The target is thaumatin-like protein 2 from Prunus persica.

Target sequence: ATMSFKNNCPYTVWPASFGNPQLSTTGFELASQASFQLDTPVPWSGRFWARTRCSTDASGKFVCETADCDSGQLMCNGKTGIPPATLAEFTIAAGGGQDFYDVSLVDGFNLPMSVTPQGGTGTCKMGSCAANVNLVCPSELQKIGSDGSVVACLSACVKFGEPQYCCTPPQETKEKCPPTNYSQIFHEQCPDAYSYAFDDNKGLFTCSGGPNYLITFCP

Starting minibinder sequence: MTLLEAIALLMAEDGSPLDAKLEYVADNLEDYEVDDFDDFDDDDDYVKVRFTDKLFSQFFRYVKK

Co-folded model of the target and the binder:
Amino acid sequence: ATMSFKNNCPYTVWPASFGNPQLSTTGFELASQASFQLDTPVPWSGRFWARTRCSTDASGKFVCETADCDSGQLMCNGKTGIPPATLAEFTIAAGGGQDFYDVSLVDGFNLPMSVTPQGGTGTCKMGSCAANVNLVCPSELQKIGSDGSVVACLSACVKFGEPQYCCTPPQETKEKCPPTNYSQIFHEQCPDAYSYAFDDNKGLFTCSGGPNYLITFCP
Amino acid sequence: MTLLEAIALLMAEDGSPLDAKLEYVADNLEDYEVDDFDDFDDDDDYVKVRFTDKLFSQFFRYVKK
Repeated sequence: ATMSFKNNCPYTVWPASFGNPQLSTTGFELASQASFQLDTPVPWSGRFWARTRCSTDASGKFVCETADCDSGQLMCNGKTGIPPATLAEFTIAAGGGQDFYDVSLVDGFNLPMSVTPQGGTGTCKMGSCAANVNLVCPSELQKIGSDGSVVACLSACVKFGEPQYCCTPPQETKEKCPPTNYSQIFHEQCPDAYSYAFDDNKGLFTCSGGPNYLITFCP
Repeated sequence: MTLLEAIALLMAEDGSPLDAKLEYVADNLEDYEVDDFDDFDDDDDYVKVRFTDKLFSQFFRYVKK
């Protein structure tokens, strides 16, 4: 599939990818109002995110204040983003089959994002978190940037690592792992995104027939 | 075993039972816990596999049964 990226944020972002098979482009710079396209193999499964506040440090290492992949360079090369990070996730089917996609806050939030199918058959709705969740982030979940501002919001799972938030054993079923006050904050801001692990009725989208996708930062 | 190698093994359509692949991955995968995570039963052909790292980041993949 062709993945198009549009940066509508007033700041530069550094999108990144992790997937199977690995893409030839695992990290790039995307200035405000810029666009970029890449093609995935078919089938393909993976995720995209955007790093923010990236720079080269005094030792020559490329580092980011949010969602850094700890590669020391622009390309993530098979490394994943350190939470918190807003995620766009994909399972792209062969032969015009059913694709699955979502915007997810299970690993927290760093910037607003949407995923829009272009073409396809079936429901093919936009998945999104268009609100700036940082503005309502509880103080205990805030990631503070070098300038003292809130640059990302941890999920309760990422912050506390407890089964009630991560939906891990012994709370590994939907009945044992209801929404929490923390996941409700995310859900109220972004009803069309995953707010926690069992949010598939709200956050999981499908589209068939080999559509392309537009990923928009700050939609 | 790396995460990418684990994902490739689980997604390969080579006739091996998924349960056996999950057990092998669980025994050999470094830095991640793996489990099957069936939170949506609309597709009988797929299982949702979850990987959880030490930072509690969660990765999901739809893997054919």

All structures and binding effects described here are computed predictions, not experimental measurements.

The first mutant carries Q58K and R61L. The predicted outcome for binding is a steep decline. In the starting binder, Q58 hydrogen-bonds through its backbone to target R47 and D107, and through its side chain to the backbone of target C166. Binder R61 hydrogen-bonds to target S45. The mutant has no reliable binding pose. Lysine may be a poor substitute for the glutamine amide, but the two mutations cannot be judged separately.

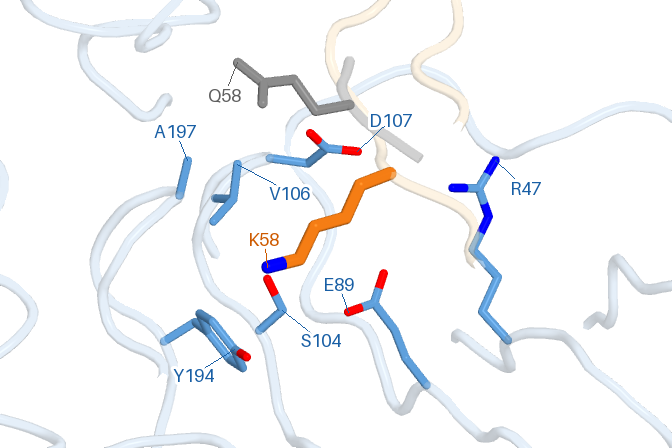
Q58K near target R47, V106 and D107, with the old side chain in gray, the new one in orange and target residues in blue. Dashes in these pictures mark polar contacts in a single prediction; the text goes by what most predictions agree on, which may be fewer bonds.

Introducing I7R and R61Y into the starting design is predicted to disfavor binding. Binder I7, on the helix, originally rests against target N20, while R61, on the third strand, lies over target S45 and G46. A charge at the first site or a rigid ring at the second could fit poorly, though the mutant's placement is too uncertain to tell.

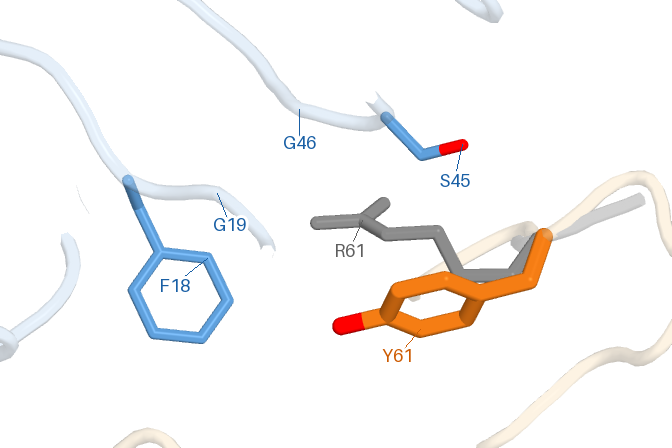
R61Y beside target F18, G19, S45 and G46.

The F56Y and Y62F mutant is expected to be far less able to bind than the starting design. Binder F56 lies against target C157, G161 and C166, and binder Y62 against target F100 and L204. The mutations merely add a hydroxyl to one third-strand ring and remove it from another, yet no dependable complex emerges. The starting design remains the running best.

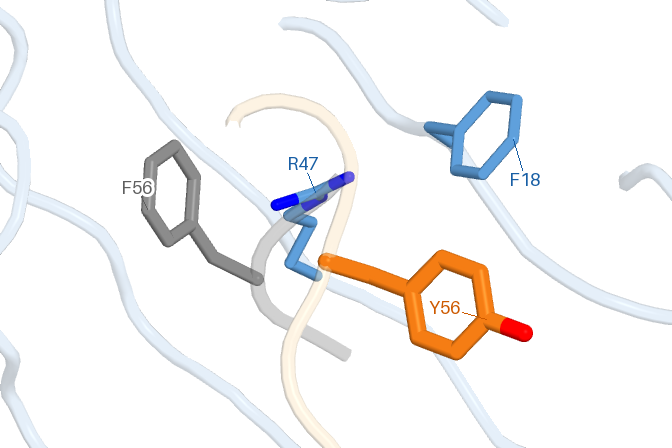
F56Y with target F18 and R47, the previous binder superimposed on the mutant's pose.

With I7M and F56Y, the binder is predicted to bind more avidly. Where isoleucine meets only target N20, the longer, flexible methionine also reaches F18, G19 and S45. Binder Y56 keeps the neighbors that phenylalanine had. The broader helix contact is a plausible source of the gain, although neither mutation is isolated. Since tyrosine is acceptable at 56 here, suspicion for the preceding loss falls on Y62F. I7M and F56Y both enter the running best.

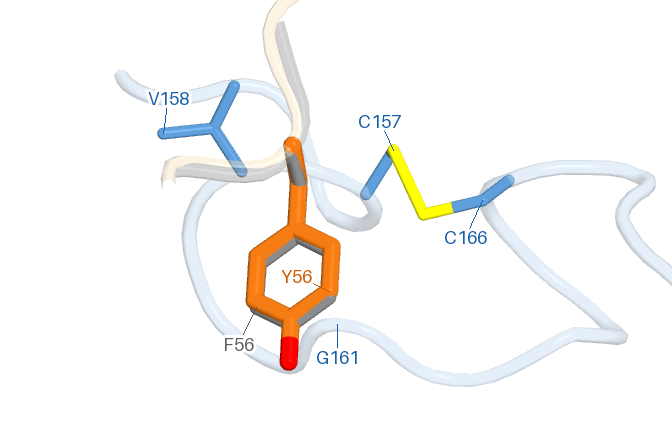
F56Y beside target C157, V158, G161 and C166.

The computed affinity of the K48R and Y62I mutant sinks far below the running best. Binder K48, on the second strand, forms a salt bridge with target D200 and a hydrogen bond to the backbone of A197. Binder Y62 now hydrogen-bonds to target Y194 as well. Arginine keeps the charge but alters its geometry, while isoleucine gives up both ring and hydroxyl. Either could explain why the mutant cannot be placed reliably.

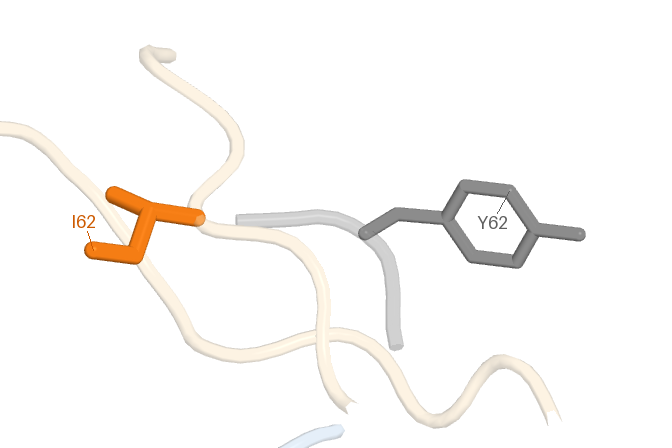
Y62I, with the previous binder superimposed on the mutant's pose.

Two changes are made to the binder's helix, L4N and M7L, and the predicted outcome is essentially no change. N4 retains target F18 but loses G19 and N20, and L7 retains only N20. Elsewhere, binder D41 gains contact with target D200, and Y62 with target T91. These gains may compensate, or the helix may simply tolerate sparser packing. Neither mutation is kept.

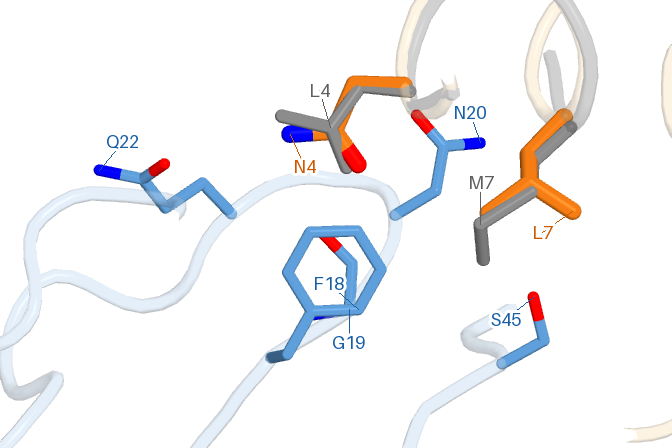
L4N and M7L beside target F18, G19, N20 and S45.

Together, D38V and Y62H have a roughly neutral influence on modelled binding. Binder position 38 sits in a loop and makes no lasting target contact with either side chain. H62 preserves the packing against target F100 and L204, and hydrogen-bonds to T91 in place of Y194. This suggests that position 62 suits a ring bearing a polar group, which histidine and tyrosine offer and phenylalanine and isoleucine do not. The running best stands.

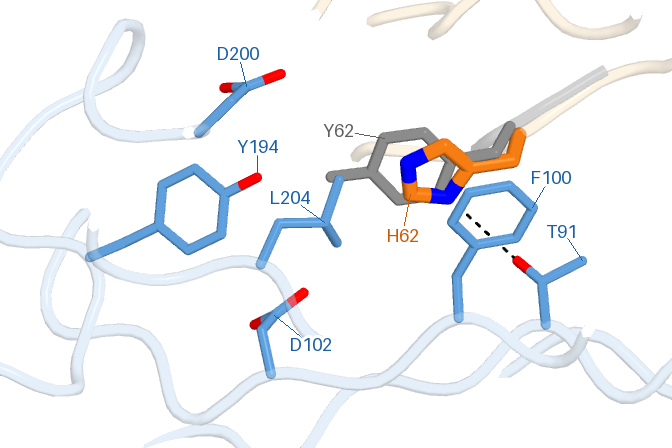
Y62H among target T91, F100, Y194 and L204.

L3E with K48Y is predicted to leave the binder much less able to bind. Glutamate puts a charge where binder L3 lies against the nonpolar ring of target F18, and tyrosine cannot reproduce the salt bridge from K48 to target D200. Both are plausible liabilities, but without a trustworthy pose their shares remain unknown.

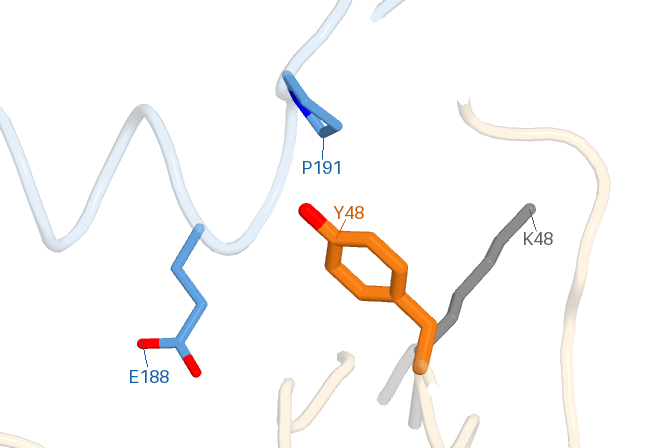
K48Y with target E188 and P191, the previous binder overlaid on the mutant's pose.

With R50Q and R61M, the binder is expected to bind far more avidly. The lost contacts do not explain this. Binder R50, on the second strand, hydrogen-bonds to the backbone of target C166 and C167, which Q50 only grazes. M61 likewise gives up arginine's hydrogen bonds to target S45, G46 and F90, and just brushes S45 and T91. Meanwhile, binder M11 gains packing against target N20, P43 and W44, so shedding a bulky charged group may let the helix settle closer. Both mutations are carried forward.

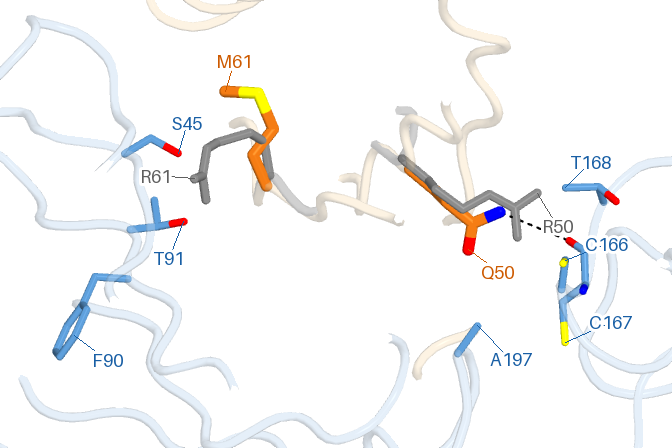
R50Q and R61M with target S45, T91, C166 and C167.

The Y56G mutant's predicted affinity stays about level with the running best. Glycine removes the ring that covers target C157, G161 and C166, leaving only glancing contact in that area. This packing therefore appears dispensable in the present background, substantial as it looks. The running best retains Y56.

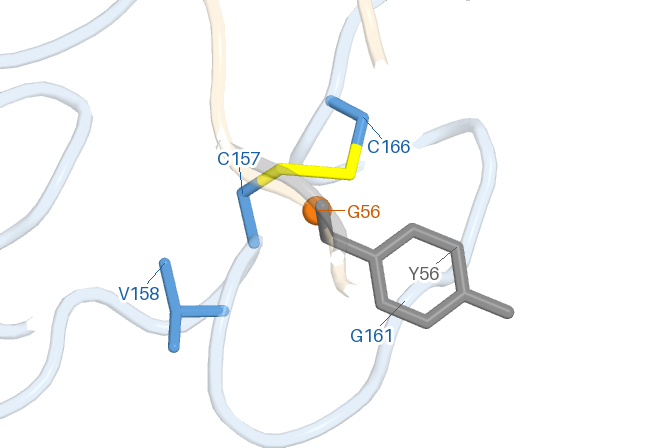
Y56G beside target C157, V158, G161 and C166.

The next mutant restores two starting residues through M7I and Y56F. The computed outcome is little change in binding. I7 touches target F18 and N20 but lacks methionine's reach to G19 and S45, while F56 occupies the same patch as tyrosine. The earlier advantage of M7 and Y56 thus seems to depend on the rest of the sequence, though both stay in the running best.

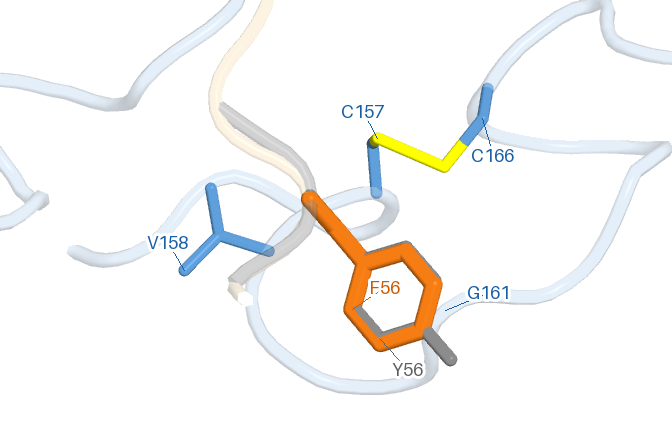
Y56F beside target C157, V158, G161 and C166.

Combining L3R with M61Q strongly disfavors binding in the prediction. Arginine replaces the leucine lying against target F18, and glutamine puts a polar amide where methionine skims target S45 and T91. No convincing pose results. Charges of both signs at binder position 3 have now accompanied large losses, suggesting a need for a nonpolar residue, though each comes with a second mutation.

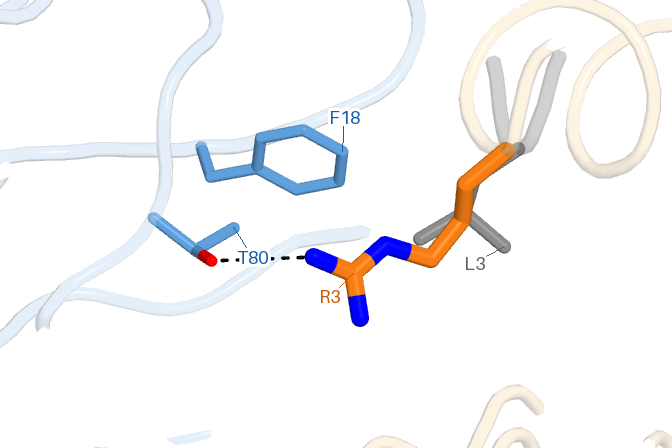
L3R near target F18 and T80.

The M7N and Q58Y mutant is expected to be far less able to bind. Asparagine shortens the binder side chain that spans target F18 to N20, and tyrosine replaces the amide that hydrogen-bonds to the backbone of target C166. The resulting complex is poorly defined. Since Q58K also accompanies a large loss, glutamine may fit this site specifically, but a polar residue at 7 could contribute too.

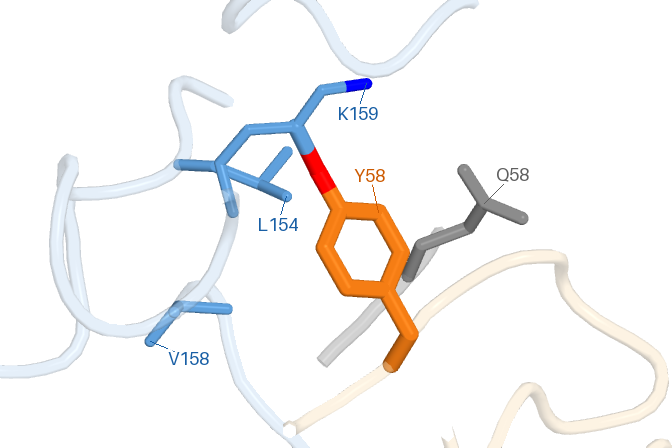
Q58Y with target L154, V158 and K159, the previous binder overlaid on the mutant's pose.

With Q50R alone, the binder is predicted to bind more avidly. The restored arginine again hydrogen-bonds to the backbone of target C166 and C167, presumably reaching carbonyls too distant for glutamine. The mutation is kept. This design differs from the earlier I7M and F56Y mutant only by R61M, which identifies methionine as the source of the large gain seen when it was paired with R50Q.

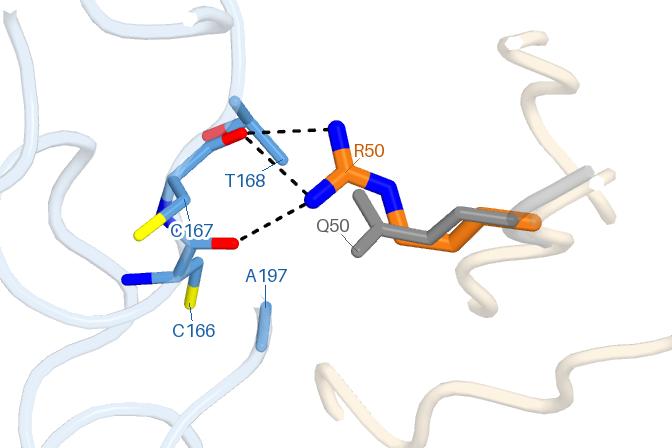
Q50R beside target C166, C167, T168 and A197.

The modelled affinity of the T52S and F59Y mutant stays close to the running best. Serine loses the faint contact between binder T52 and target T168. On the third strand, Y59 keeps target R47, trades G46 for F18 and T80, and hydrogen-bonds to T80. The new bond brings no evident net benefit, perhaps because it only replaces bonds to water. Neither mutation is adopted.

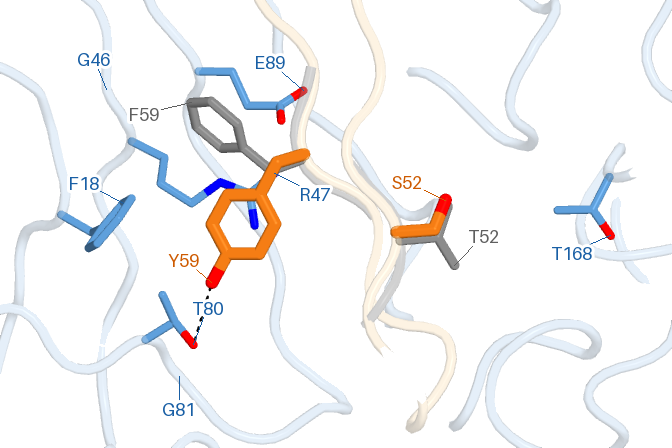
F59Y and T52S with target F18, R47, T80 and T168.

The best design overall carries I7M, F56Y and R61M. Its interface is confidently modelled, and it is predicted to bind far better than the starting design.

Final sequence: MTLLEAMALLMAEDGSPLDAKLEYVADNLEDYEVDDFDDFDDDDDYVKVRFTDKLYSQFFMYVKK

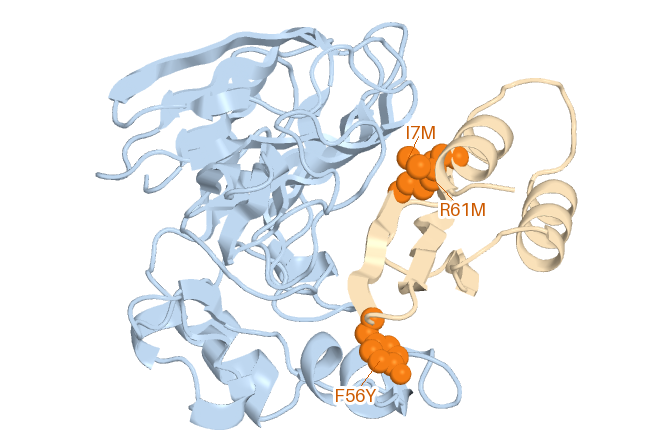
The final complex, with the target in pale blue, the binder in pale orange and side chains that differ from the start as orange spheres.

For this target, the predictions favor a binder anchored by its third strand. Q58 bonds to target R47, D107 and C166, flanked by S57, F59 and F60. Binder position 62 appears to need a hydrogen-bonding ring, tyrosine or histidine, against target F100 and L204. The clearest preferences are methionine over arginine at 61, beside target S45, and arginine over glutamine at 50, reaching the backbone of target C166 and C167. Paired mutations also support keeping K48 opposite target D200 and a nonpolar L3 against target F18. Binder position 7 accepts methionine, isoleucine or leucine, and position 56 is permissive. With the caution that these were tested only in pairs, the predictions argue against charge at 3, polar or charged residues at 7, replacing K48 or Q58, and a purely nonpolar side chain at 62.